# Fitting a two-helix minibinder to HPr

A histidine sits in a loop beside a helical surface where arginines lie close to hydrophobic side chains. This is the site on our target, the phosphocarrier protein HPr from Bacillota. Every structure and binding effect described here is computed, and none has been measured.

The target sequence: MRNLEVELKNETGLHARPASLFIRESSKYTSDIVVIKDDTEYNGKSIMGILSMGATQGDNLTIRIEGDDENEAYEGLKNLFENDLK

The starting binder, 65 residues long: SLEEALEDLELFRSDRRILREGLRAVRRSRLPEETRAELERRLLKAIADTSVEIEEAKRAAAAAQ

Predicted complex (target, then binder):
Amino acid sequence: MRNLEVELKNETGLHARPASLFIRESSKYTSDIVVIKDDTEYNGKSIMGILSMGATQGDNLTIRIEGDDENEAYEGLKNLFENDLK
Amino acid sequence: SLEEALEDLELFRSDRRILREGLRAVRRSRLPEETRAELERRLLKAIADTSVEIEEAKRAAAAAQ
């Protein structure tokens, strides 16, 4: 199990287009991916889950990753937040 | 390069597909009307923007051939 801690720095947060980028990345992996915001869990492979979460700039998220490819998923999502959603 | 243009096109098409799936899910949801309307507006704008990117990537691929 891996936990990735992120702070959303992009102006639009995880709305619409950033959400689609997140779903595309998370869907590459067989690991379970759960996004936690304010102690509420959201399915990290569900576009509806991510959109309903309503994460905005400045929010802190924990991404819980668990499965056979969890290390690859962790690095891929870390890179996404550092490079593609900044 | 042609390879880079084709990779971009594939990524943009994948993004648009995900956004369209999200739009269908929002329309079928039991979310409050105001929330559903706002999400629909954002999704439609993102789909339109991605569609422009797809057309631009198609032109880049054609120019690289």
């Amino acid at each position: 199990m891996r936990n990735l801690e992120v702070e959303l720095k992009n102006e639009t947060g995880l709305h619409a287009r950033p959400a689609s980028l997140f779903i595309r990345e998370s869907s590459k992996y067989t690991s379970d991916i759960v996004v936690i915001k304010d102690d509420t869990e959201y399915n990290g492979k569900s576009i509806m889950g991510i959109l309903s979460m309503g994460a905005t700039q400045g929010d802190n998220l924990t991404i819980r990753i668990e499965g056979d490819d969890e290390n690859e998923a962790y690095e891929g999502l870390k890179n996404l937040f550092e490079n593609d959603l900044k | 390069s042609l390879e880079e243009a084709l990779e971009d096109l594939e990524l943009f098409r994948s993004d648009r597909r995900i956004l369209r799936e999200g739009l269908r899910a929002v329309r079928r949801s039991r979310l409050p009307e105001e929330t559903r309307a706002e999400l629909e507006r954002r999704l439609l704008k993102a789909i339109a923007d991605t569609s422009v990117e797809i057309e631009e990537a198609k032109r880049a691929a054609a120019a690289a051939q």

On the binder's first helix, D15 forms salt bridges with HPr's R17 and R24, while I18 and L19 lie against the helix that carries them. Binder residues A25, V26 and L31 gather around HPr's M48. On the second helix, R42 meets HPr's H15, L43 meets its L51, and T50 and E53 reach its R17.

Each round mutates the parent, meaning the best design so far. Residues belong to the binder unless assigned to the target.

## 1. What do R28E and A46I do together?

The pair is predicted to impair binding severely and is dropped. In the parent, R28 on the first helix has no lasting target contact, while A46 on the second grazes HPr's A16 and R17. The variant cannot be placed reliably on the target. Isoleucine may crowd a tight space, but its effect cannot be separated from the charge reversal at 28.

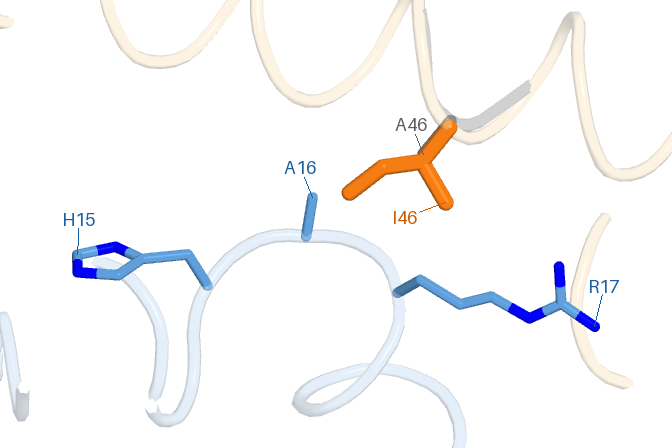
A46I near target H15, A16 and R17, overlaid on the parent's pose, with the old side chain gray, the new one orange and target residues blue. Here and below, any dashes link polar atoms that lie close in one sampled model; the text goes by what most predictions agree on, which may be fewer bonds.

## 2. How does the binder respond to D15M and I18Y?

Predicted binding falls sharply, so the parent stays. On the first helix, D15 pairs with HPr's R17 and R24, and I18 nestles among its S20, I23, R24 and I47. No convincing complex emerges once both change. Methionine removes the negative charge and tyrosine needs more room, so either could be responsible.

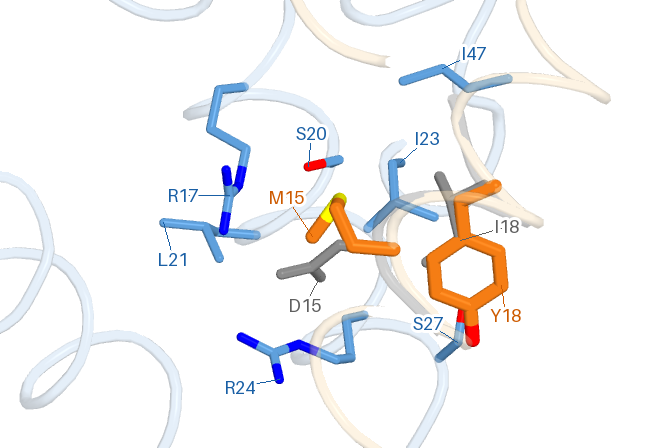
D15M and I18Y overlaid on the parent's pose, with target residues including R17, S20, I23, R24 and I47.

## 3. What comes of T50V?

This mutation is predicted to improve binding and joins the parent. T50, on the second helix, hydrogen-bonds to HPr's R17, whereas valine rests against that arginine. L19 and A46 also gain contact with it, and L43 reaches HPr's A16.

Valine is about the size of threonine, with a methyl in place of the hydroxyl. Arginine has a hydrocarbon stem beneath its charged tip, and nonpolar neighbors plausibly suit it here.

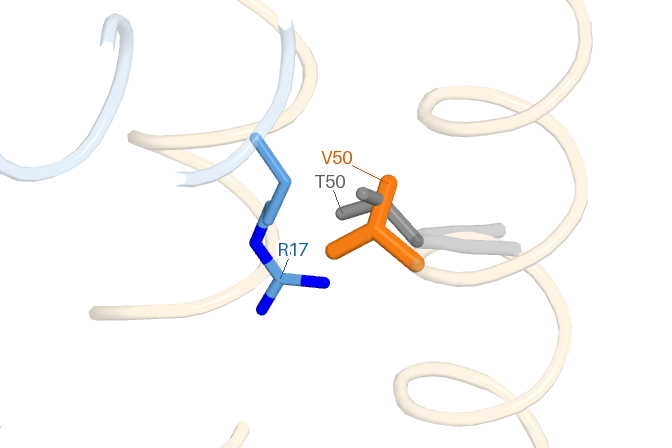
T50V beside target R17.

## 4. Does S29F make a difference in the loop?

Yes, it is predicted to impair binding, and serine stays. S29 brushes HPr's M48, but phenylalanine finds no steady partner, and L43 loses touch with HPr's A16. A hydrophobic ring apparently needs more than a nearby methionine to make a useful contact.

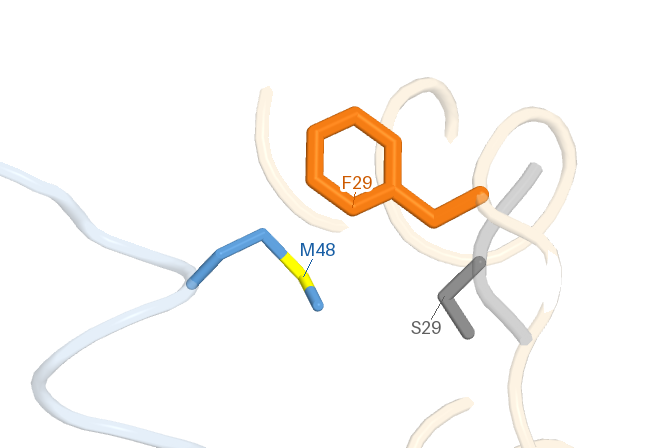
S29F near target M48.

## 5. What happens when I18F accompanies V50E?

A large loss of binding is predicted, and neither mutation is kept. The parent sets I18 among HPr's S20, I23, R24 and I47, and V50 against its R17, but the variant's placement is uncertain. Although glutamate could in principle pair with arginine, it may disturb the nonpolar packing, or the ring at 18 may not fit.

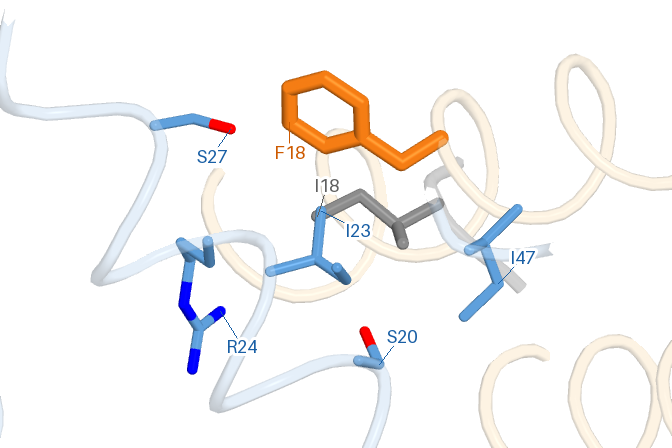
I18F with target S20, I23, R24, S27 and I47.

## 6. How does S14Y fare?

Tyrosine here is expected to impair binding, so it is set aside. S14, on the first helix, only skims HPr's R24. The ring makes fuller contact with that arginine, but V26 separates from HPr's M48. The local gain may come at the expense of the fit farther along the helix.

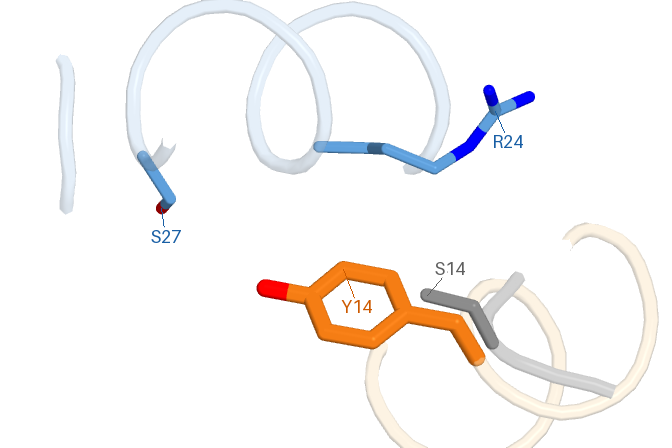
S14Y alongside target R24 and S27.

## 7. And S14P at the same position?

Modelled binding is greatly impaired, and S14 remains. Like serine, proline hardly reaches HPr's R24, but the contacts elsewhere shift. F12 gains contact with target R17, and D15 gains a backbone hydrogen bond with target S20. Meanwhile L19, V26 and L43 lose target R17, M48 and A16, respectively. Proline lacks the backbone NH that helices use for hydrogen bonding, so a distorted helix is a likely cause.

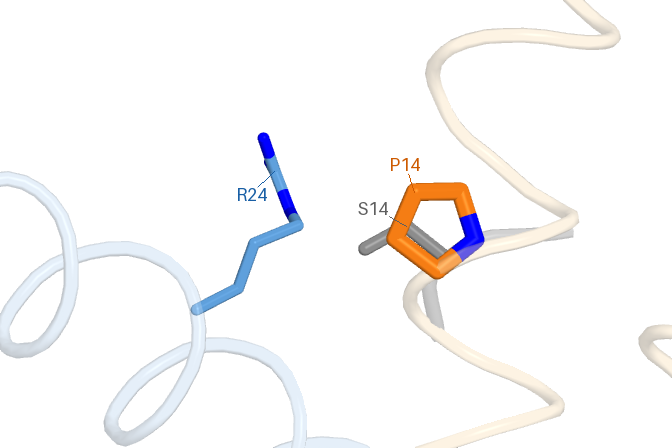
S14P next to target R24.

## 8. Where do L43K and V50A lead?

Together they are predicted to impair binding heavily, leaving the parent in place. On the second helix, L43 covers HPr's A16 and L51 while V50 leans on its R17. The variant has no dependable bound arrangement. Putting a charge on a nonpolar patch could be costly, as could shortening valine, and this round cannot tell the two apart.

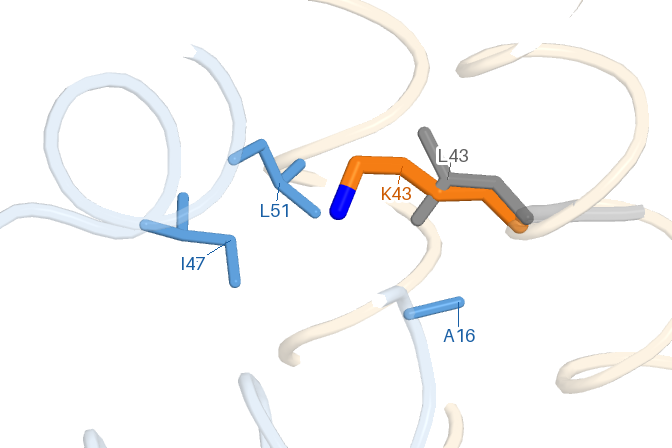
L43K overlaid on the parent's pose, with target A16, I47 and L51.

## 9. What is the effect of L11N with L39F?

The combination is predicted to improve binding greatly, and both mutations carry forward. On the first helix, N11 lies against HPr's R24 as leucine does in the parent. On the second, L39 scarcely reaches HPr's L51, whereas F39 settles against it. The larger ring may fill spare room, and asparagine may be a better neighbor for arginine's polar tip. Neither is tested alone, so the credit belongs to the pair.

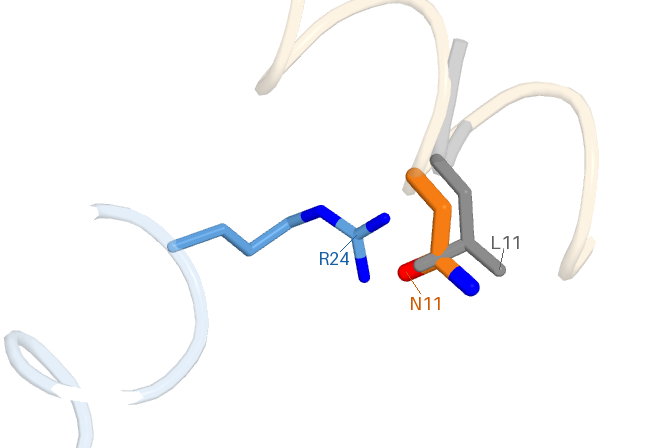
L11N beside target R24.

## 10. How do I18V and V50F play out?

The computation has them impairing binding, and both are discarded. The binder adopts a different pose, in which V18 keeps HPr's I47 but loses its S20, I23 and R24. F50 leaves target R17 for target A16, S20 and I47. Shrinking a side chain on one helix while enlarging one on the other may tip the binder into a less favorable orientation.

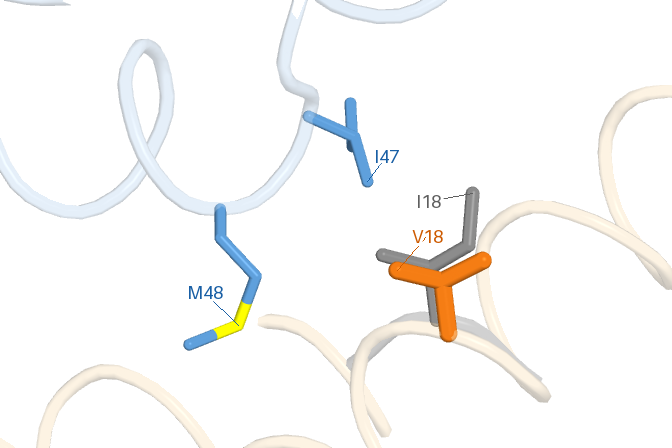
I18V with target I47 and M48, the old binder overlaid on the new pose.

## 11. What does R42Q change?

Predicted binding improves, and Q42 enters the parent. R42, on the second helix, hydrogen-bonds to HPr's H15 in the starting design, but by now only grazes that histidine and the adjacent A16. Glutamine lies against target H15 and hydrogen-bonds to the backbone of target A16. A46 also gains contact with that alanine, although I18 loses HPr's I47 and L19 loses its R17. The shorter, neutral amide seems well placed to reach the target's main chain.

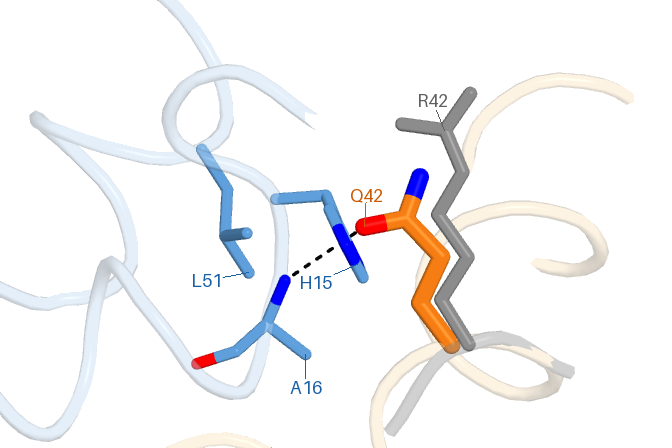
R42Q with target H15, A16 and L51.

## 12. How does Q42M compare?

Methionine is predicted to impair binding, so glutamine stays. M42 still touches HPr's H15, but the hydrogen bond to the backbone of target A16 disappears. D15 also loses its packing against HPr's R24. Since glutamine and methionine are similar in size, the comparison suggests that the amide matters beyond the space it fills.

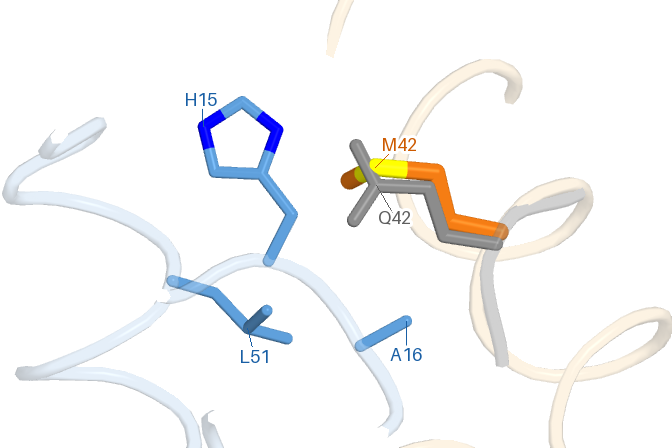
Q42M with target H15, A16 and L51.

## 13. What does S14I bring?

Binding is predicted to stay about the same, and the parent keeps serine. Isoleucine turns a glancing touch on HPr's R24 into a firmer one. Tyrosine also makes that contact without benefit, which suggests that extra packing from this position is worth little.

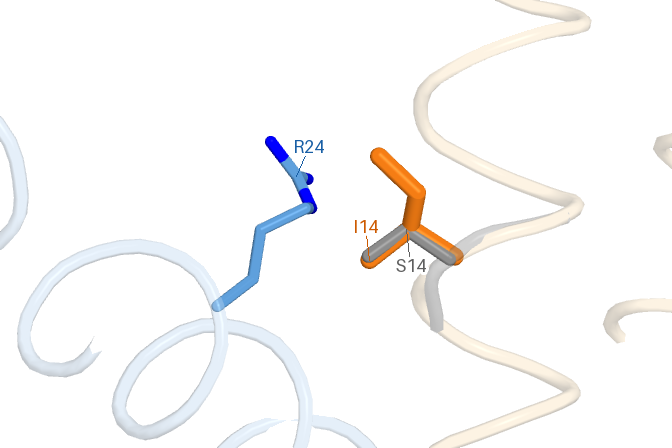
S14I beside target R24.

## 14. Does A62V matter?

It leaves computed binding essentially unchanged and is not adopted. Position 62 lies near the end of the second helix, where neither alanine nor valine holds a contact with HPr. The added bulk presumably has no target surface to cover.

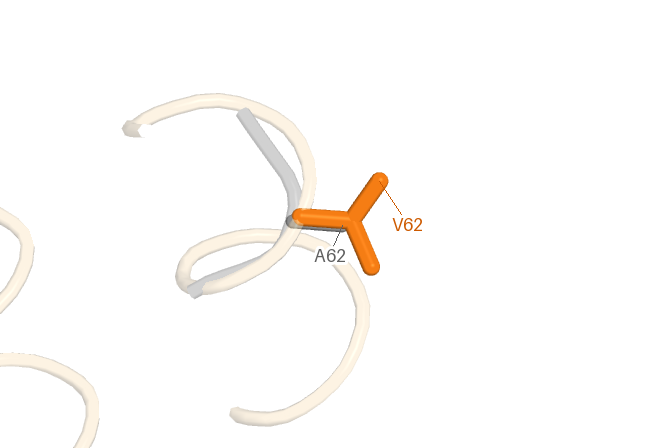
A62V, with no target residue close enough to draw.

## 15. What follows from R30G?

No real change in binding is expected, so R30 stays. Neither residue at this loop position engages HPr steadily. Glycine removes a charge and allows more backbone freedom, and the loop appears to tolerate both.

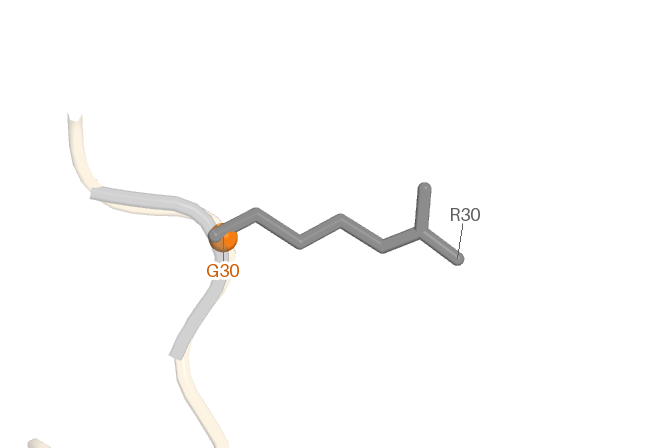
R30G, with no target residue near enough to show.

## 16. What about the charge reversal E10R?

Predicted binding holds about level, and E10 is retained. Neither glutamate nor arginine at this first-helix position makes a lasting target contact, even though its neighbor N11 does. Successive residues in a helix point about 100 degrees apart, which probably keeps this charge out of the interface.

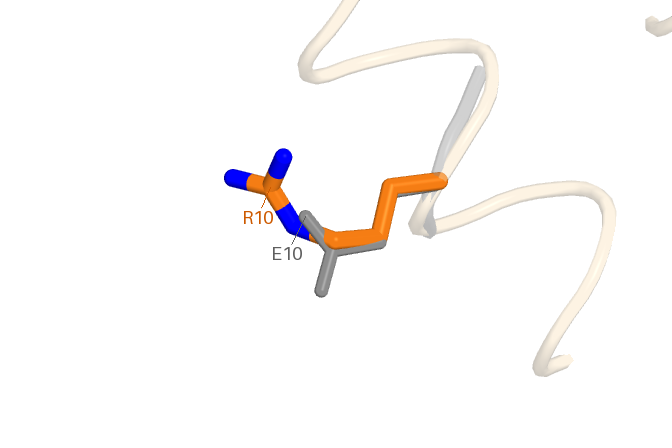
E10R, with no target residue within drawing range.

## What does HPr want from a binder?

The best design overall carries L11N, L39F, R42Q and T50V. It is predicted to bind far better than the starting design, and its interface is modelled with confidence.

Its sequence: SLEEALEDLENFRSDRRILREGLRAVRRSRLPEETRAEFERQLLKAIADVSVEIEEAKRAAAAAQ

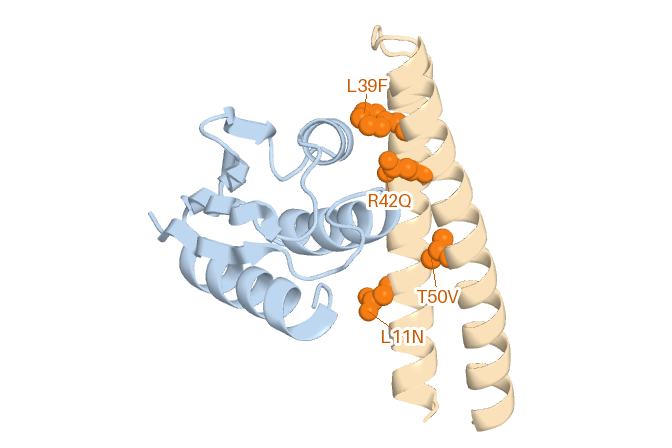
The whole final complex, with the target pale blue, the binder pale orange and side chains that differ from the start as orange spheres.

Around the target's arginines, the predictions favor acidic partners combined with compact nonpolar ones. D15 forms salt bridges with HPr's R17 and R24, and E53 also pairs with its R17, against which A46 and V50 rest. Valine at 50 is favored over threonine in a direct comparison. In the final model, N11 hydrogen-bonds to target R24.

Elsewhere, the favored design relies mostly on hydrophobic side chains. I18 covers HPr's S20, I23 and R24, and L19 covers its A16 and S20. A25, V26 and L31 surround target M48, while L43 spans target A16 and L51. The ring of F39 lies on target L51 and S52, though its predicted benefit is seen only alongside N11. Beside HPr's H15, the predictions prefer glutamine at 42, with its hydrogen bond to the target backbone, over arginine or methionine.

The predictions argue against proline or tyrosine at 14 and phenylalanine at 29. They also suggest caution about removing the acid at 15, resizing I18, enlarging A46, putting a charge at 43 or replacing V50 with glutamate, alanine or phenylalanine, although all of that evidence comes from paired mutations. The changes tried at 10, 30 and 62, which lack steady target contacts, make little predicted difference.